A phenylalanine in the target's C-terminal tail is the most distinctive residue of this site, an aromatic ring flanked by two glutamates. The target is a bacterial Activator of Hsp90 ATPase homologue 1/2-like C-terminal domain-containing protein, and the binder is a nanobody. All structures and outcomes here are computed predictions, untested by experiment.

Target sequence: MDELKITTEFDVPPEQVYKAWLSSKLHSEMTGVACEISGKVGGKFRAGDGYIEGVTVELEPNRRIVQKWRSKDFPADAPDSTVEILLFPIDDDGCLFQLFHTGLPAGDGDDYLEGWEEHYLEPMREFFGEFEY

Starting nanobody: QVQLVESGGGLVQAGGSLRLSCVVSGSVRGPNIIGWYRQAPGKQRELVAAIDWRGSTNYVDSVKGRFTISKDNAKKTVYLQMNSLKPEDTADYFCNLKNILDEDLNVWGQGTQVTVSS

Modelled complex:
Amino acid sequence: MDELKITTEFDVPPEQVYKAWLSSKLHSEMTGVACEISGKVGGKFRAGDGYIEGVTVELEPNRRIVQKWRSKDFPADAPDSTVEILLFPIDDDGCLFQLFHTGLPAGDGDDYLEGWEEHYLEPMREFFGEFEY
Amino acid sequence: QVQLVESGGGLVQAGGSLRLSCVVSGSVRGPNIIGWYRQAPGKQRELVAAIDWRGSTNYVDSVKGRFTISKDNAKKTVYLQMNSLKPEDTADYFCNLKNILDEDLNVWGQGTQVTVSS
Repeated sequence: MDELKITTEFDVPPEQVYKAWLSSKLHSEMTGVACEISGKVGGKFRAGDGYIEGVTVELEPNRRIVQKWRSKDFPADAPDSTVEILLFPIDDDGCLFQLFHTGLPAGDGDDYLEGWEEHYLEPMREFFGEFEY
Repeated sequence: QVQLVESGGGLVQAGGSLRLSCVVSGSVRGPNIIGWYRQAPGKQRELVAAIDWRGSTNYVDSVKGRFTISKDNAKKTVYLQMNSLKPEDTADYFCNLKNILDEDLNVWGQGTQVTVSS
């Protein structure tokens, strides 16, 4: 099995990142692709016309999100992977964002890291960081 | 805390052009939808053009092809280029900023008058 870690910062507080991640509307606007998300424990989610799907398994408000996660490219017999997001306040108005994706199919870690950067981090930086100063 | 200051209005002959500027001051975080609205005497305020955080734009039909909304994120400025002006474009023009994540952040400028003479 393979894994990845992402650490980055956003110019909005943790509350706003948490809200955007768990809202169908905001998640769709943030990523530019249609997403359906039940923002509660046990709730299902789908993104990219079912390319990504999973279930939210743990929530700590404004601080932590844990989701079981798979893509259409997972081997049929592969177990779901786990995505854990941690959010920490920095300064008065920023957020440290950490994402741990574990239990990925062996050898796929770099491909999924590139996918997270292209489809999530780049759009999220644009979404949260429109203006400077 | 967030303030909008419009400029660039004035008197212009029909067929002429003006460029309006809306400077955003204060600490504002994305994502925002920023729009130009106008209000003619005795009429309701109407949307003219809007631009979102991605740079995606939309326009009311009556100005499509004549007006262009744009922004410069480094200068925190949104522009409305108004070409082929008509007397019916005469109005007070207002800038508005709405934040998608903070519903309480909905800010208006004080406006800039555009008068198009025939």

Numbering is sequential along each chain rather than by an antibody scheme. Initially, the binder's Val28, Ile34, Asn73 and Lys76 gather around that ring, target Phe131, while its Pro31, Trp53 and Leu101 meet target Phe127 on a nearby helix. Each variant is made from, and compared with, the parent: the best design so far.

## Leu101 to methionine

Put simply, methionine in place of Leu101 is predicted to make this binder stick more tightly. The CDR3 leucine lies against target Gln16, Leu26, Phe127 and Phe128. Methionine keeps a backbone hydrogen bond to target Lys19 and trades Phe128 for packing against Lys19 and Ala20, while binder Ile100 gains contacts next door. A longer, flexible side chain may fit these helices better. The mutation is carried forward.

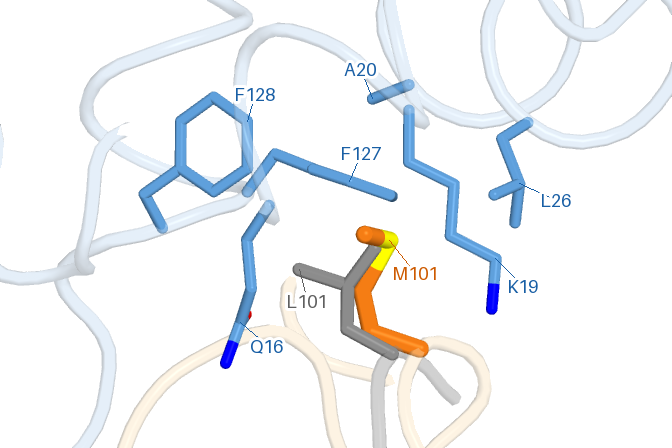
Methionine (orange) in place of Leu101 (gray), with target Gln16, Lys19, Ala20, Leu26, Phe127 and Phe128 (blue). The close-ups each come from a single predicted structure, whose polar contacts are dashed; some don't hold up in repeat predictions, and the text doesn't count them.

## Pro31 to phenylalanine

Applied to the parent, phenylalanine in place of Pro31 strongly disfavors predicted binding. The CDR1 proline rests on target Phe127, whereas the variant cannot be placed reliably on the target. Proline restricts the backbone, so losing it may unsettle the loop.

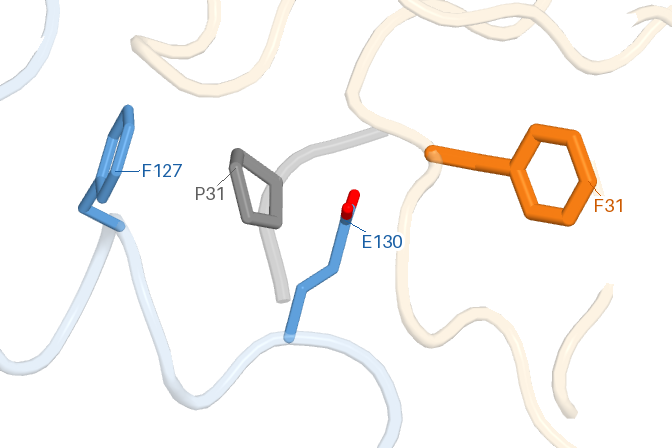
Phenylalanine in place of Pro31, laid onto the parent's pose, with target Phe127 and Glu130.

## Gly30 to serine

All told, the variant with serine in place of Gly30 is expected to bind more weakly. In the parent, this CDR1 glycine only grazes the target. Serine hydrogen-bonds to the backbone of target Glu126 and Phe127, but binder Asn32 loses its hydrogen bonds to Glu130, and binder Val28 leaves Phe131. The new bonds apparently cost more than they return.

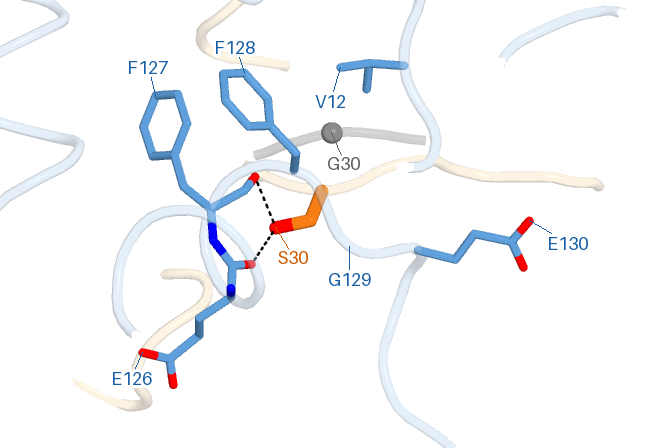
Serine in place of Gly30, with target Val12 and Glu126 through Glu130.

## Pro31 to isoleucine

Should isoleucine be adopted in place of Pro31, the target is predicted to be held far more weakly. No dependable binding mode emerges to replace proline's contact with target Phe127. Hydrophobic character alone seems insufficient here.

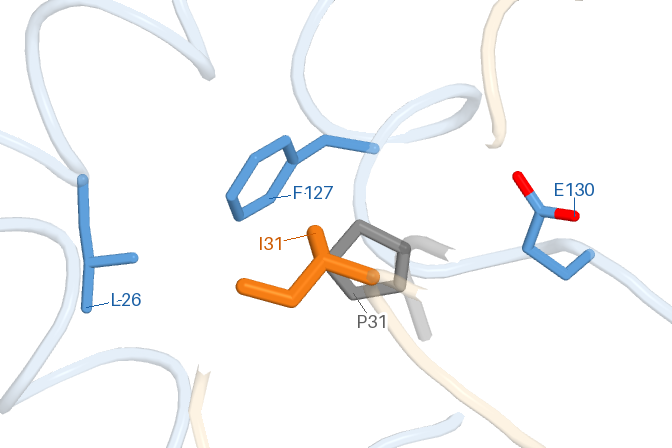
Isoleucine in place of Pro31, with target Leu26, Phe127 and Glu130.

## Arg54 to leucine

Leucine in place of Arg54 makes the modelled binder stick much less tightly. The CDR2 arginine hydrogen-bonds to the backbone of target Glu29 and Met30. Leucine instead touches target Glu126, which binder Trp53 no longer contacts, and binder Ile100 loses target Leu26. This spot probably needs a hydrogen-bond donor, which leucine's side chain lacks.

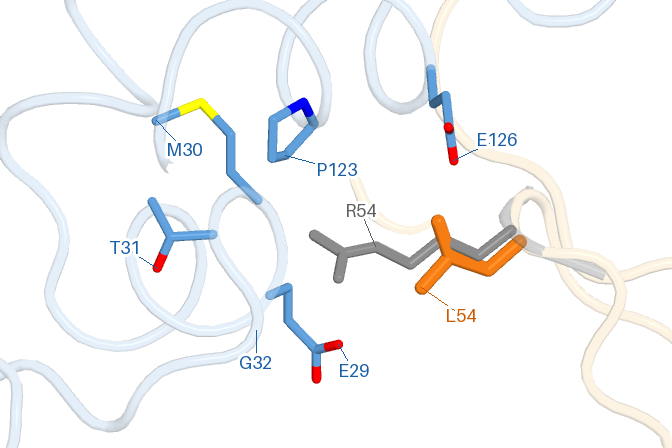
Leucine in place of Arg54, with target Glu29, Met30 and Glu126.

## Ile100 to leucine

Applied to the parent, leucine in place of Ile100 is computed to be roughly neutral for binding. The CDR3 isoleucine touches target Leu26, Glu29 and Phe127, and leucine retains only Glu29. Its similar size and greasiness may suffice despite the reduced contact. The parent keeps isoleucine.

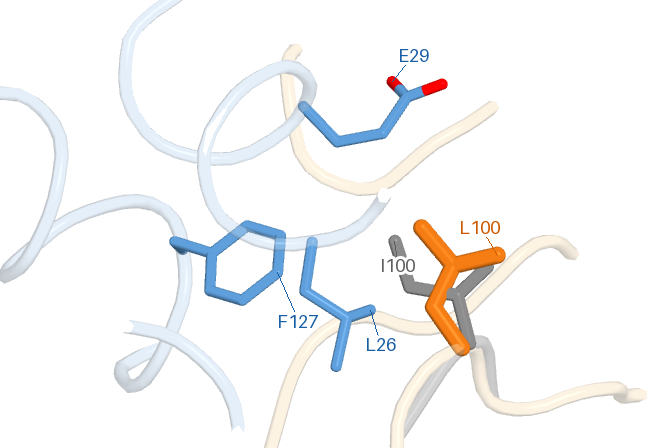
Leucine in place of Ile100, with target Leu26, Glu29 and Phe127.

## Pro31 to leucine

Overall, the variant with leucine in place of Pro31 is predicted to bind far more weakly. Proline sits against target Phe127, but the leucine variant yields no trustworthy complex. Like isoleucine, it supplies hydrocarbon without the ring that may shape CDR1.

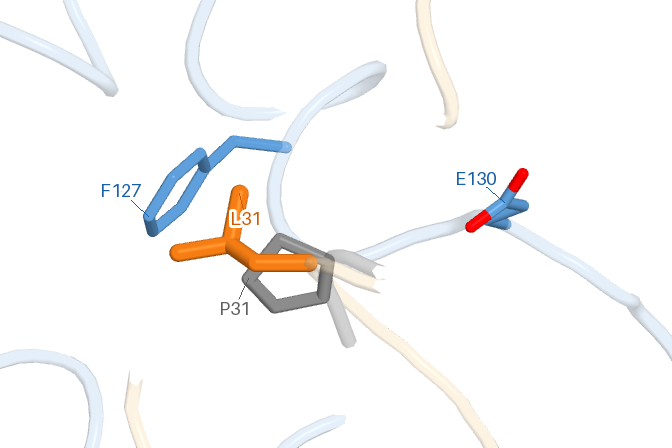
Leucine in place of Pro31, laid onto the parent's pose, with target Phe127 and Glu130.

## Ile100 to methionine

With methionine in place of Ile100, expect the target to be held more weakly. Methionine keeps target Leu26 and Glu29 but loses Phe127. Leucine loses that contact without penalty, so the contacts alone do not explain the drop. A branched, less flexible side chain may be preferred.

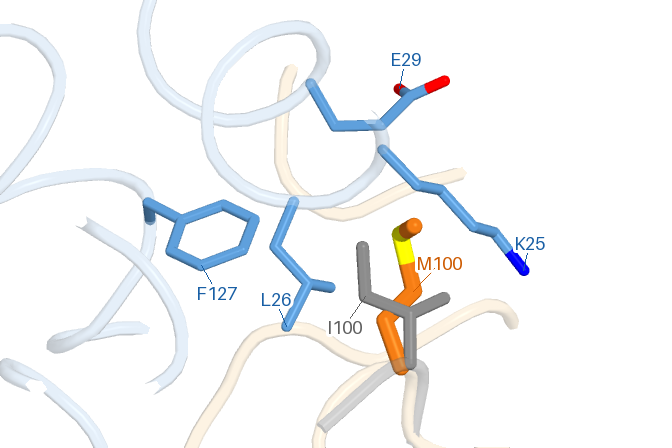
Methionine in place of Ile100, with target Lys25, Leu26, Glu29 and Phe127.

## Val28 to leucine

Put simply, leucine in place of Val28 leaves the predicted grip about as tight as before. Either CDR1 side chain leans on target Phe131, suggesting room for an extra carbon but no reward for it. Valine stays.

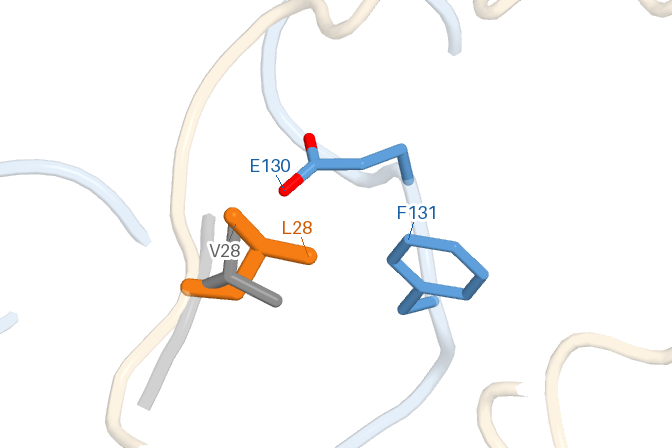
Leucine in place of Val28, with target Glu130 and Phe131.

## Gly30 to arginine

Introduced into the parent, arginine in place of Gly30 sharply disfavors modelled binding. Glycine skims target Val12, Phe127, Phe128 and Glu130, while the arginine variant has no reliable placement. Together with serine, this suggests that the loop passes too close to accommodate a side chain comfortably.

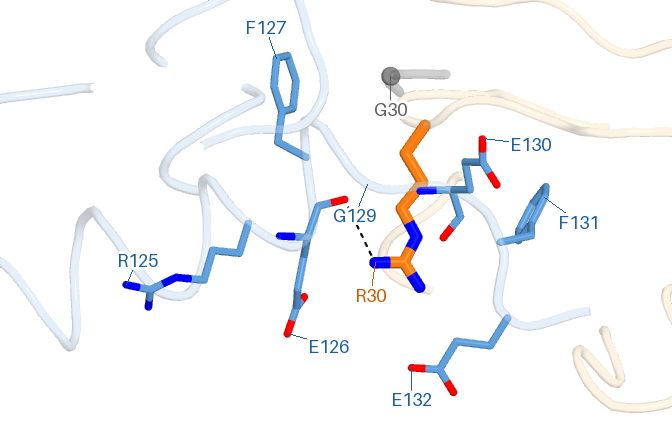
Arginine in place of Gly30, with target Glu126, Phe127, Gly129 and Glu130.

## Ser27 to tyrosine

All told, the variant with tyrosine in place of Ser27 is predicted to bind more strongly. The CDR1 serine has no lasting target contact, whereas tyrosine settles against Tyr133, the target's last residue. Binder Val28 gains a backbone hydrogen bond to Tyr133, and binder Val24 and Arg29 gain packing with target Phe131 and Asp11, respectively. Pairing the aromatic rings plausibly helps secure the tail. This variant, which retains Met101, becomes the parent.

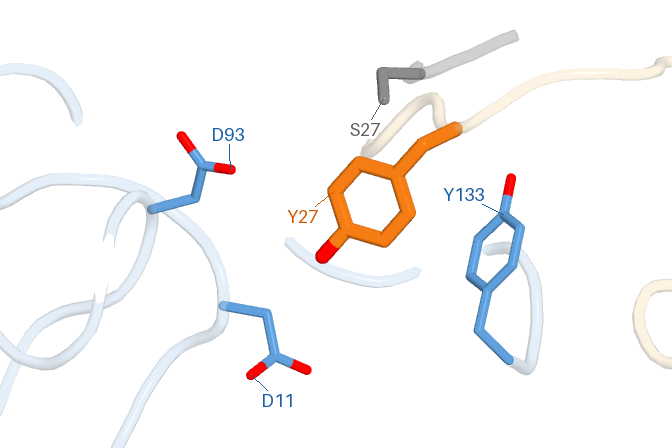
Tyrosine in place of Ser27, with target Asp11, Asp93 and Tyr133.

## Arg29 to isoleucine

Should isoleucine stand in place of Arg29, the computed hold on the target weakens. The CDR1 arginine forms a salt bridge with target Asp11 and a hydrogen bond to the backbone of Phe131. Isoleucine preserves much of the packing but neither polar link, and binder Gly26 and Gly30 lose backbone hydrogen bonds too. Charge and reach both seem useful beside this acidic residue.

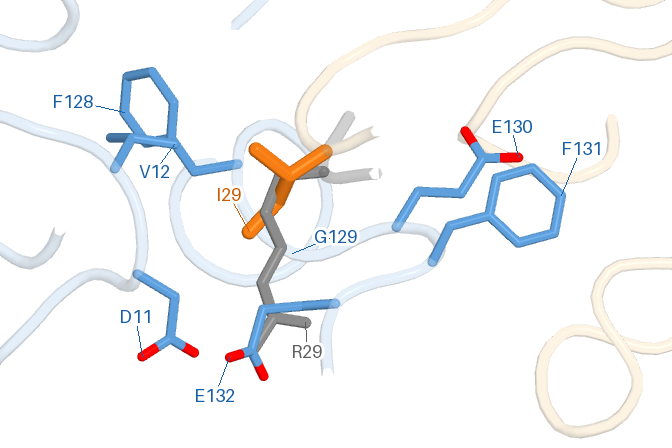
Isoleucine in place of Arg29, with target Asp11, Val12, Gly129 and Phe131.

## Trp53 to aspartate

In short, aspartate in place of Trp53 is expected to make the binder stick far less tightly. The CDR2 tryptophan spans target Glu29, Glu126, Phe127 and Glu130, and no credible complex emerges with aspartate. Likely causes are the loss of a broad packing surface and repulsion from the glutamates.

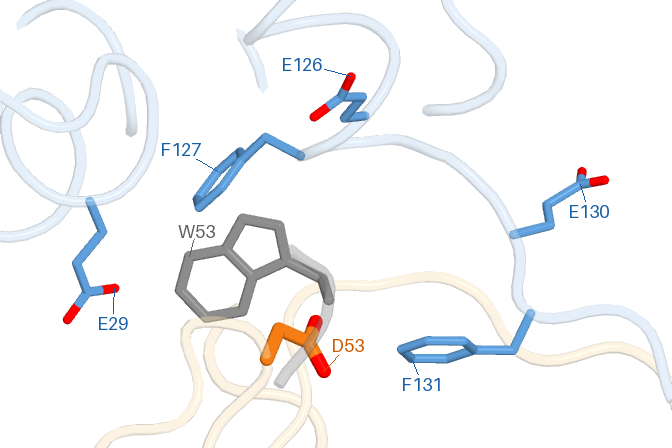
Aspartate in place of Trp53, with target Glu29, Glu126, Phe127 and Glu130.

## Ile34 to methionine

Applied to the parent, methionine in place of Ile34 strongly disfavors predicted binding. Both side chains touch target Phe131, but contacts change elsewhere in CDR1. Binder Gly26 and Val28 lose their backbone hydrogen bonds to target Tyr133, and binder Arg29 exchanges its salt bridge with Asp11 for a bond to that residue's backbone. Isoleucine's compact shape may keep loop and tail aligned.

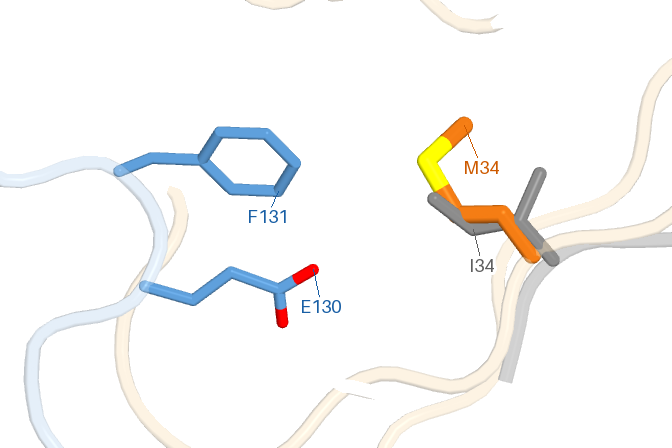
Methionine in place of Ile34, with target Glu130 and Phe131.

## Pro31 to serine

All told, the variant with serine in place of Pro31 is modelled as binding far more weakly. Proline's contact with target Phe127 gives way to an uncertain arrangement. Since a small polar residue fares as poorly as bulky hydrophobic ones, proline's backbone constraint is a likelier explanation than size.

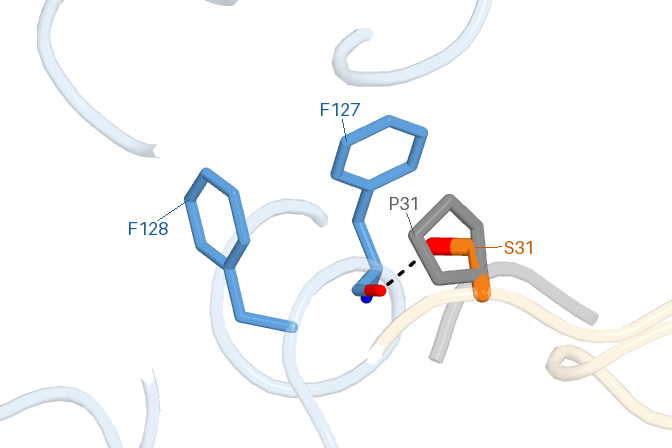
Serine in place of Pro31, with target Phe127 and Phe128.

## What this target wants

The best design carries tyrosine in place of Ser27 and methionine in place of Leu101. It is predicted to bind far better than the starting nanobody, with moderate confidence in the modelled interface.

Final sequence: QVQLVESGGGLVQAGGSLRLSCVVSGYVRGPNIIGWYRQAPGKQRELVAAIDWRGSTNYVDSVKGRFTISKDNAKKTVYLQMNSLKPEDTADYFCNLKNIMDEDLNVWGQGTQVTVSS

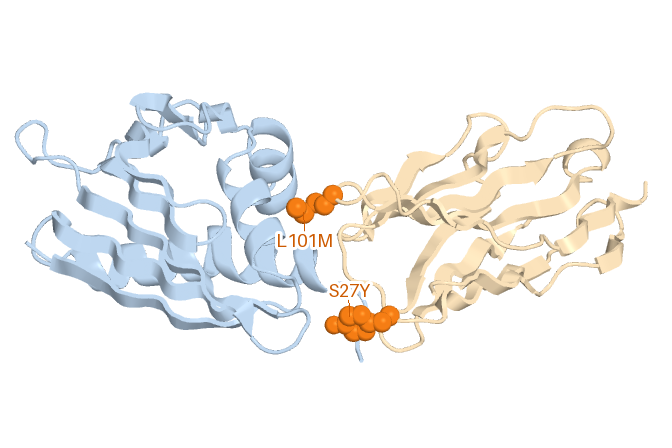
The final complex, with the target pale blue, the binder pale orange, and binder Tyr27 and Met101 as orange spheres.

The predictions favor a binder that engages both the target's tail and its helices. At the tail, that means an aromatic residue at binder position 27 against Tyr133, with valine or leucine at 28 and isoleucine at 34 against Phe131. On the helices, it means flexible methionine at 101, a branched hydrophobic residue at 100 and broad tryptophan at 53. Arginines at 29 and 54 supply polar links to target Asp11 and the target backbone, while Gly30 and Pro31 appear to preserve the shape of CDR1.

The predictions argue against replacing that glycine or proline, trading either arginine for a hydrophobic residue, putting negative charge at 53, or using methionine at 34 or 100.